Tuning a minibinder against DNA polymerase III subunit chi

The target, DNA polymerase III subunit chi from Rhodocyclales: MTQVFFYHDASDNLAAACALIKGVWKKRNPLLIYAPDPQLADTVDRALWASEAGSFIPHCRADSPLAAETPILIAARLEQVAQTERLMNLSRELPPAYQRFTTLVEVVSRDEQDRLAARERVHQYRADGCTVQFFDLSQR

The starting design, a minibinder of 65 residues: QNYRADINGLTDQQVDEALDWWRGVRARIRRRGGRSPRDRAALALLAQLLRIAERIKRAREAANS

In silico complex, binder last:
């Protein structure tokens, strides 16, 4: 049963995502970041390296020769990686076969289009019987 | 505060943790032989990552002197 952690109303959802990813990295837990759009994948990659000097989080793409050694991965296609522990969705899409993961993290901005797309995904998560826990980032 | 401070705001701890991680990965690959095409590609990429991290560390030391 997938548990959904839904972080919403971020003024800068990429910065919020990086802060969450840093916490996962410090525990050396695996995390797969779903970025089906190449522009999104590039944006996340840059943010994890140097968008803010406080990031510099070890990571790579799922098709990298380092993927088997790297807990934090960026993937366009989720079948590239076998781990089933933790998925982060930064896209506006429903992650395919997301129920294979124990935990799904959503990080959604205040932008109207992001919120509308995320609302549709929440409806699907509930229809699929997932537990959804909400975290309001508007005060940050 | 200005952009230069923000861009160079990585802590020595963050850089050192990343260096330690990549050095550990390199050691693991070398222990298992390191000879497959995938392993050779991984070692080449690690060399690049280590050079980047070392450059950042030196730049920070220069900025703090």
């Amino acid at each position: 049963m997938t548990q959904v952690f839904f972080y919403h109303d971020a003024s800068d959802n990429l910065a919020a995502a990086c802060a969450l990813i840093k916490g996962v990295w410090k525990k050396r837990n695996p995390l797969l970041i779903y970025a089906p759009d190449p522009q999104l994948a590039d944006t996340v990659d840059r943010a994890l390296w140097a968008s803010e000097a406080g990031s510099f989080i070890p990571h790579c793409r799922a098709d990298s020769p380092l993927a088997a050694e790297t807990p934090i991965l960026i993937a366009a296609r989720l079948e590239q990686v076998a781990q089933t522990e933790r998925l982060m969705n930064l896209s506006r899409e429903l992650p395919p076969a997301y129920q294979r993961f124990t935990t799904l993290v959503e990080v959604v901005s205040r932008d109207e289009q992001d919120r509308l797309a995320a609302r549709e995904r929440v409806h699907q998560y509930r229809a699929d019987g997932c537990t959804v826990q909400f975290f309001d980032l508007s005060q940050r | 505060q200005n952009y230069r401070a923000d861009i160079n705001g990585l802590t020595d701890q963050q850089v050192d943790e990343a260096l330690d991680w990549w050095r550990g990965v390199r050691a693991r690959i070398r222990r298992r032989g390191g000879r497959s095409p995938r392993d050779r590609a991984a070692l080449a990429l690690l060399a690049q990552l280590l050079r980047i991290a070392e450059r950042i560390k030196r730049a920070r030391e220069a900025a703090n002197s």

The site consisted mostly of target loops, running from Phe56 and Pro58 through Pro65 and Leu66 to Pro71, with Trp25, Trp49 and Glu69 contributed by helices. The binder's second helix laid Ala18, Trp21 and Trp22 against this largely hydrophobic surface, while its Arg28 and Arg32 formed salt bridges with target Glu69. Its third helix covered the target's Pro65 and Leu66 and reached along to Trp49 and Phe56.

All structures and effects described here came from computed predictions of the interface, not from measurements. Each step mutated the parent, meaning the best design up to that point.

Step 1, W21F, improved predicted binding. In the second helix, Trp21 had rested against the target's Trp25, Pro58 and Pro71, and phenylalanine kept those partners. Binder Ala18 now reached target Pro58, while binder Leu10 left target Ser55. The smaller ring may have let the helix settle more comfortably. This design became the parent.

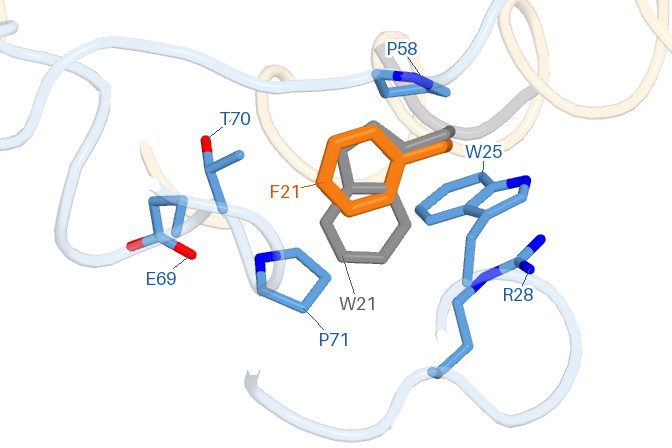
W21F beside target Trp25, Pro58 and Pro71, with the old side chain in gray, the new one in orange and target residues in blue. Only one of the repeated predictions is pictured each time, with dashes for its possible hydrogen bonds; the text counts only contacts that most of the models share.

Step 2 combined L10F and R38K, and predicted binding was reduced. The binder's loop residue 10, previously without a steady partner, now met target Lys22 and Lys26. In the third helix, Lys38 touched target Pro65 as arginine had. These contacts did not reveal which mutation was responsible.

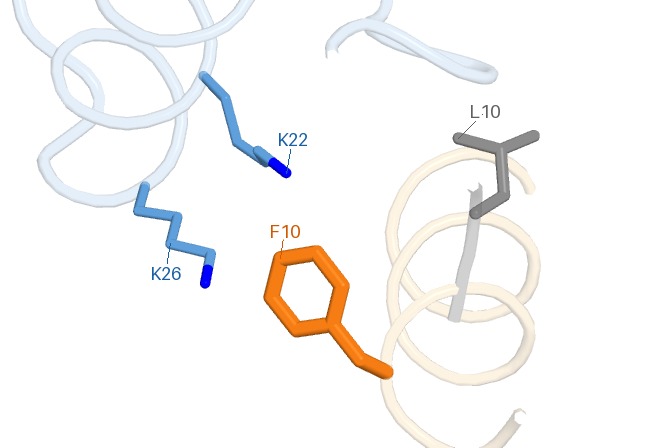
L10F near target Lys22 and Lys26, with the old binder overlaid on the new pose.

With F21R and R32A in step 3, predicted binding was greatly reduced. The variant could not be placed reliably on the target, so its contacts were unknown. Putting a charge where Phe21 had met a hydrophobic patch was plausibly costly, but so was removing Arg32's salt bridge to target Glu69.

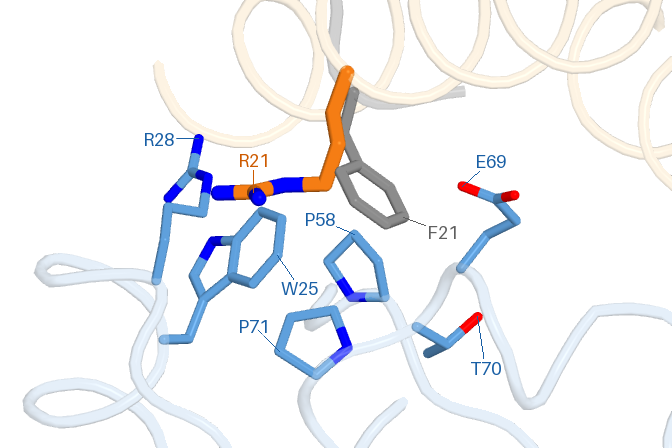
F21R overlaid on the parent's pose, near target Trp25, Pro58 and Pro71.

Step 4, L10I with A18Y, left predicted binding essentially unchanged, and the parent was kept. Binder Ile10 found no steady partner. Tyr18 retained alanine's contacts with target Phe56 and Pro58 and added Trp49 and Ile57, while binder Ile52 also reached Trp49. However, binder Trp22 traded target Trp49 and Phe56 for Leu66, so gains and losses may have cancelled.

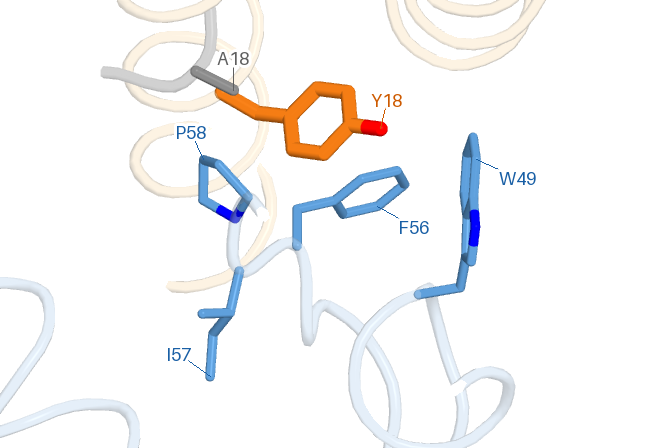
A18Y among target Trp49, Phe56, Ile57 and Pro58.

G9K and Q14E, in step 5, reduced predicted binding. Position 9 in the first helix made no steady contact either way. In the second helix, Gln14 had hydrogen bonded to the backbone of target Gly54, whereas Glu14 paired with target Lys22, and binder Glu17 with target Lys26. Exposed salt bridges often contribute little because water competes for the charges, and these may not have made up for the lost hydrogen bond, though G9K could also have mattered.

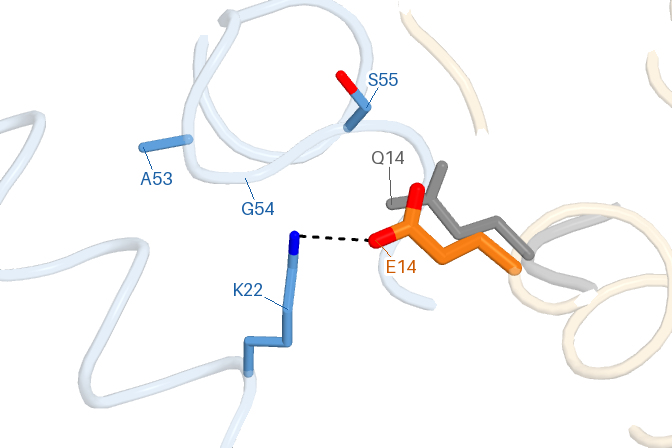
Q14E with target Lys22, Gly54 and Ser55.

In step 6, L45K reduced predicted binding. Lysine still touched target Leu66 from the third helix, as leucine had, but the binder shifted and its Trp22 moved from target Phe56 to Leu66. A charged side chain was probably a poor neighbor for this hydrophobic loop.

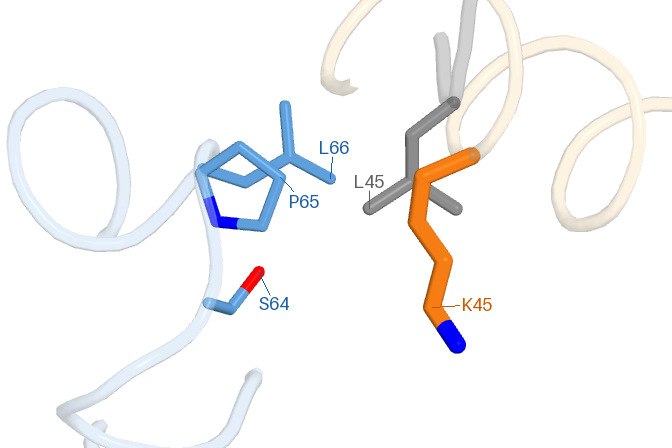
L45K beside target Ser64, Pro65 and Leu66.

Step 7 paired R4F with L45Y and sharply reduced predicted binding. Position 4 in the first helix had no steady contact before or after, and Tyr45 kept leucine's contact with target Leu66. The ring may have been too bulky there, but the contacts did not explain the drop or separate the mutations.

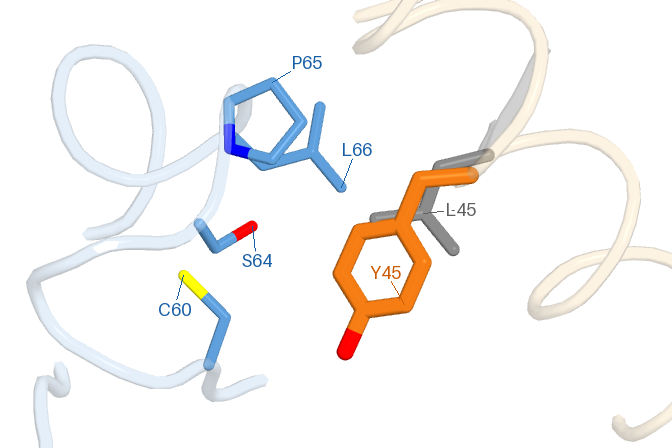
L45Y beside target Cys60, Pro65 and Leu66.

After R51T in step 8, predicted binding was effectively unchanged. Neither side chain at this third-helix position engaged the target steadily, and the mutation was not carried forward.

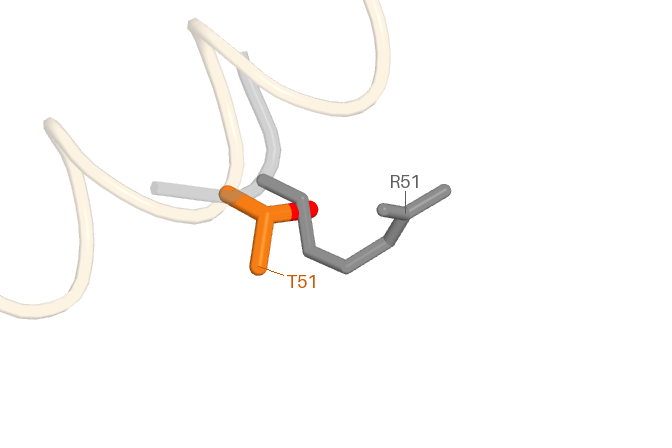
R51T, with no target residue near enough to draw.

Step 9, F21L, greatly reduced predicted binding. Where phenylalanine had met target Trp25, Pro58 and Pro71, leucine only grazed Pro58. The binder shifted, and its Trp22 exchanged target Trp49 and Phe56 for Leu66. Being hydrophobic was apparently not enough, as this patch seemed to need the reach and flat face of a ring.

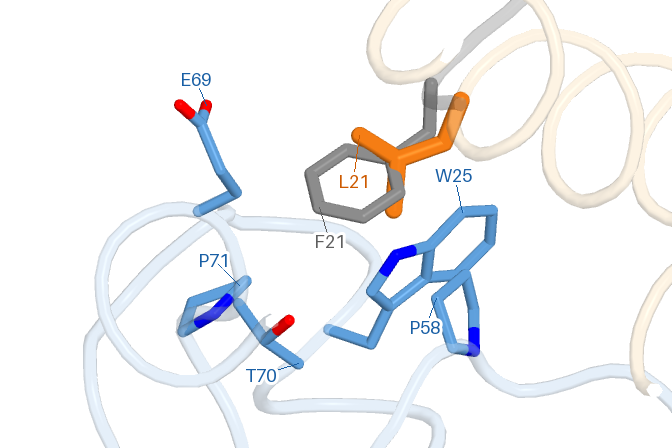
F21L with target Trp25, Pro58 and Pro71.

R38E reduced predicted binding in step 10. Binder Arg38 had lain against target Pro65, which glutamate hardly reached. The shorter side chain probably covered the proline less well, and the reversed charge may also have played a part.

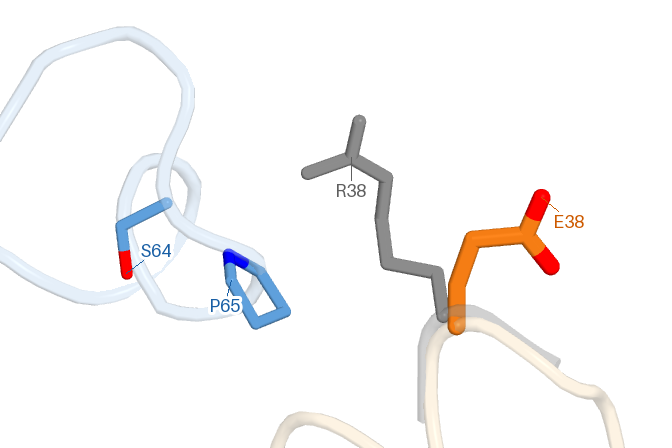
R38E near target Ser64 and Pro65.

Step 11 made D20E, with predicted binding about unchanged. This second-helix position kept its negative charge and still had no steady target contact. The parent stayed as it was.

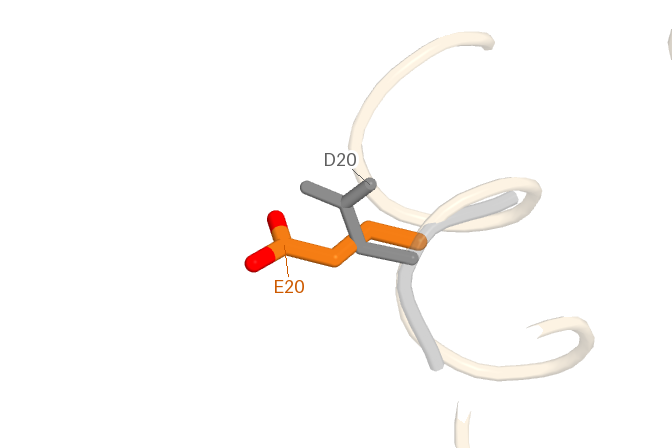
D20E, with no target residue close enough to appear.

In step 12, A42V strongly reduced predicted binding. Valine touched target Pro65 and Leu66 just as alanine had, but binder Arg38, a turn away on the third helix, lost Pro65. The likely reason was crowding: where a helix lies close to its target, even a small branched side chain can prop the surfaces apart.

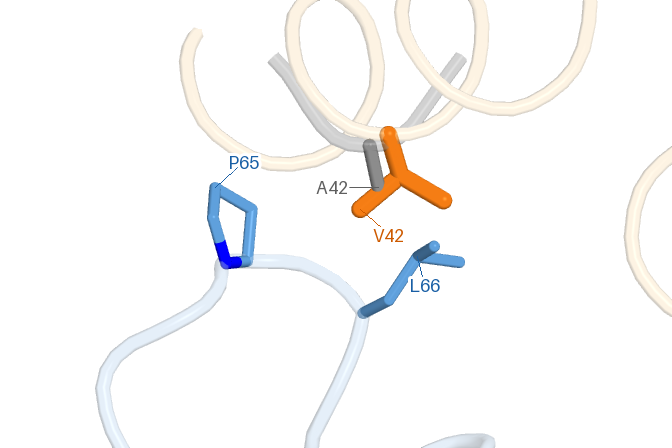
A42V against target Pro65 and Leu66.

Step 13 was F21Y, and predicted binding was greatly reduced. Tyrosine kept target Trp25 and Pro58 and hydrogen bonded to the backbone of Glu69, but lost Pro71. Binder Leu10 also regained target Ser55. Making room for the hydroxyl and stripping it of water may have cost more than the new bond returned.

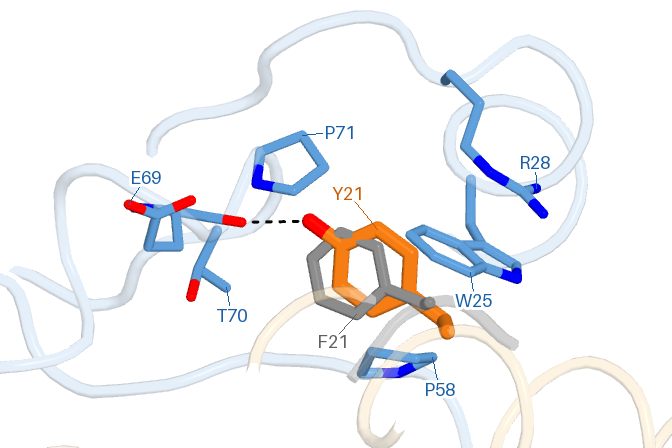
F21Y with target Trp25, Pro58, Glu69 and Pro71.

Together, Q1Y and L49M reduced predicted binding in step 14. The binder's first residue remained without a steady partner. In the third helix, Met49 kept leucine's contact with target Trp49 and added Leu66, while binder Trp22 lost target Phe56. Methionine may have disturbed the nearby packing, although it was not tested alone.

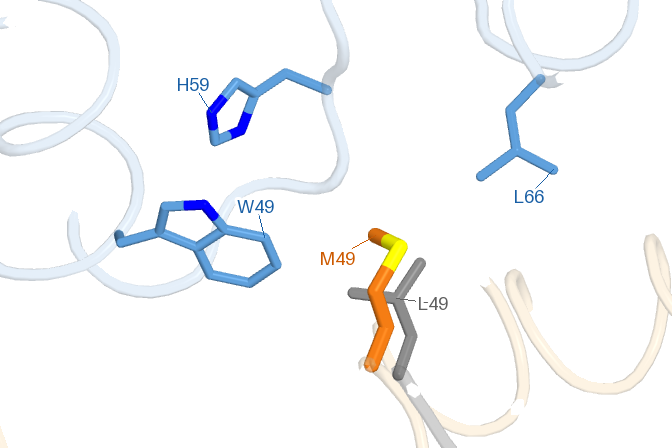
L49M near target Trp49, His59 and Leu66.

Step 15, I29F, reduced predicted binding. Ile29 in the second helix had made no steady contact, and phenylalanine reached target Glu69. But the pose moved: binder Ala41 lost target Pro65, and binder Trp22 left target Trp49 and Phe56 for Leu66. The added bulk seemed to gain a local contact at the expense of the wider fit.

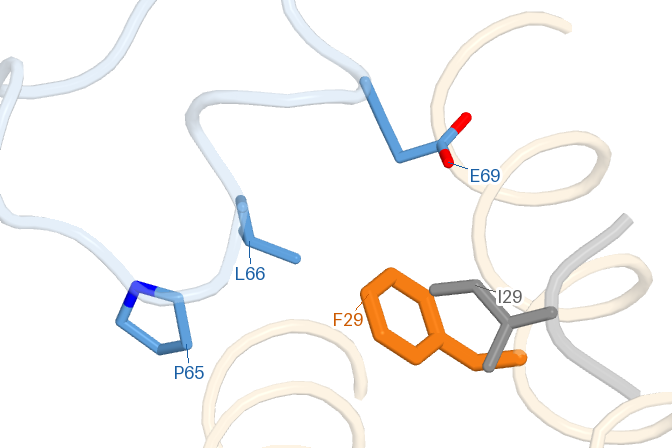
I29F with target Pro65, Leu66 and Glu69.

When step 16 introduced A18E and R38Y, predicted binding was reduced. Binder Glu18 kept target Phe56 and swapped Pro58 for Trp49, while binder Tyr38 kept target Pro65 and hydrogen bonded to the backbone of Ser64. In a shifted pose, binder Asp6 touched and hydrogen bonded to target Trp49 but approached the like-charged Asp45, and binder Trp22 lost target Trp49, Phe56 and Pro58. A carboxylate among aromatic rings was a plausible liability, though either mutation could have been responsible.

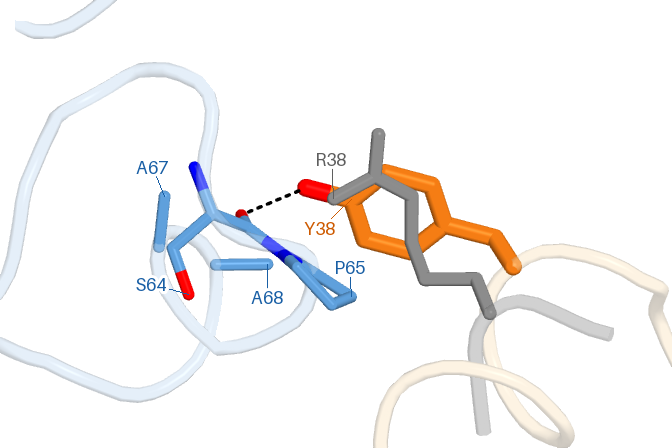
R38Y beside target Ser64 and Pro65.

Step 17, N2R, left predicted binding practically unchanged. Asn2, near the binder's N-terminus, had no steady contact, and arginine merely brushed target Trp49, probably too lightly to matter. It was not retained.

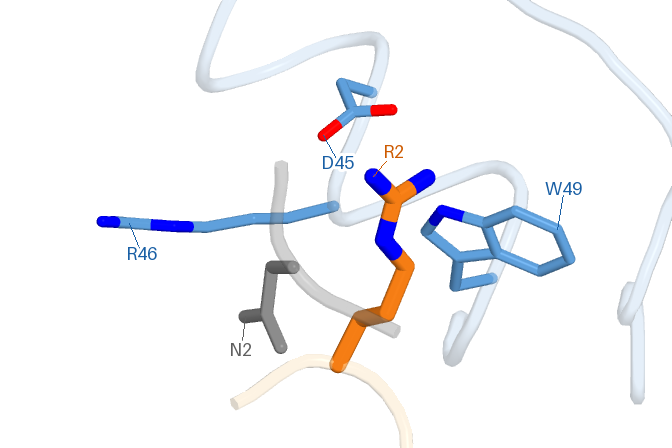
N2R near target Asp45, Arg46 and Trp49.

A18F and Q48E improved predicted binding in step 18. Binder Ala18 had touched target Phe56 and Pro58, whereas Phe18 lay against Trp49 and Phe56. Position 48 in the third helix had no steady contact in either form. The pose shifted, bringing binder Asp6 and Ile7 onto target Trp49, with Asp6 close to target Asp45. Binder Phe21 lost target Pro71, and binder Trp22 gave up target Trp49 and Phe56. Aromatic packing by Phe18 was an appealing explanation, but neither mutation was tested alone. Both were carried forward.

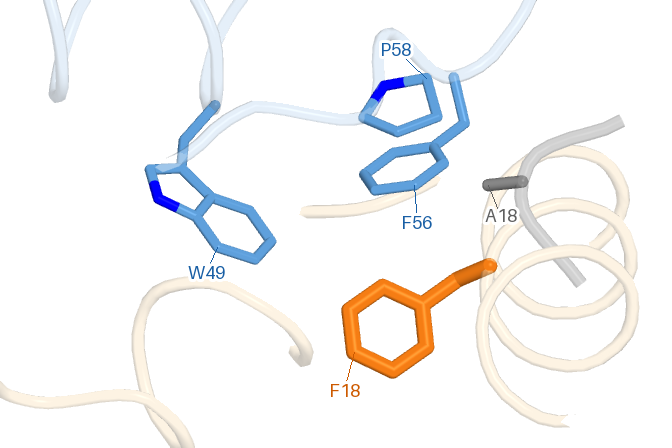
A18F with target Trp49, Phe56 and Pro58.

The best design overall carried W21F, A18F and Q48E. Its predicted binding was greatly improved over the start, and its interface was modelled with confidence.

Its sequence: QNYRADINGLTDQQVDEFLDFWRGVRARIRRRGGRSPRDRAALALLAELLRIAERIKRAREAANS

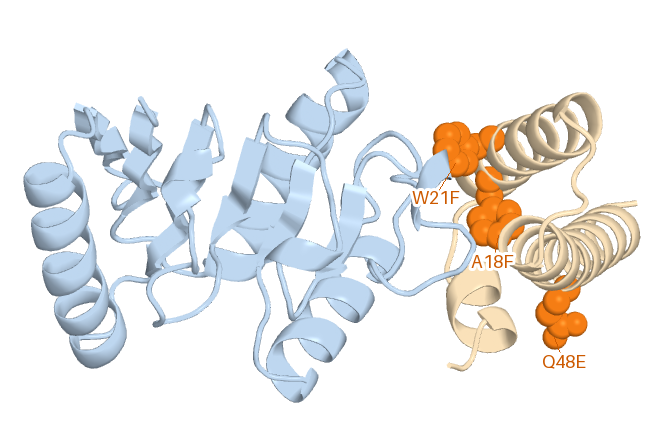
The whole final complex, with the target in pale blue, the binder in pale orange and the mutated side chains as orange spheres.

The predictions favored a binder that covered this target's hydrophobic patches with closely fitted side chains. Position 21, facing target Trp25 and Pro58, was the clearest case: phenylalanine did better than tryptophan and far better than leucine or tyrosine. At position 18, facing target Trp49 and Phe56, phenylalanine accompanied a gain, tyrosine no change and glutamate a loss, each alongside another mutation. Around target Pro65 and Leu66, the favored binder kept a small Ala42, a nonpolar Leu45 and Arg38, supported by Ala41, Leu46 and Trp22.

Polar contacts completed the modelled interface, with binder Arg28 and Arg32 pairing with target Glu69, and binder Gln14 and Glu17 hydrogen bonding to the target's loop backbone between Ser51 and Phe56. The predictions disfavored extra bulk at binder positions 29 and 42, lysine at 45 and glutamate at 38, and were indifferent to the mutations tried at 2, 20 and 51. A new hydrogen bond or salt bridge was no assurance of better predicted binding when existing contacts were lost along the way.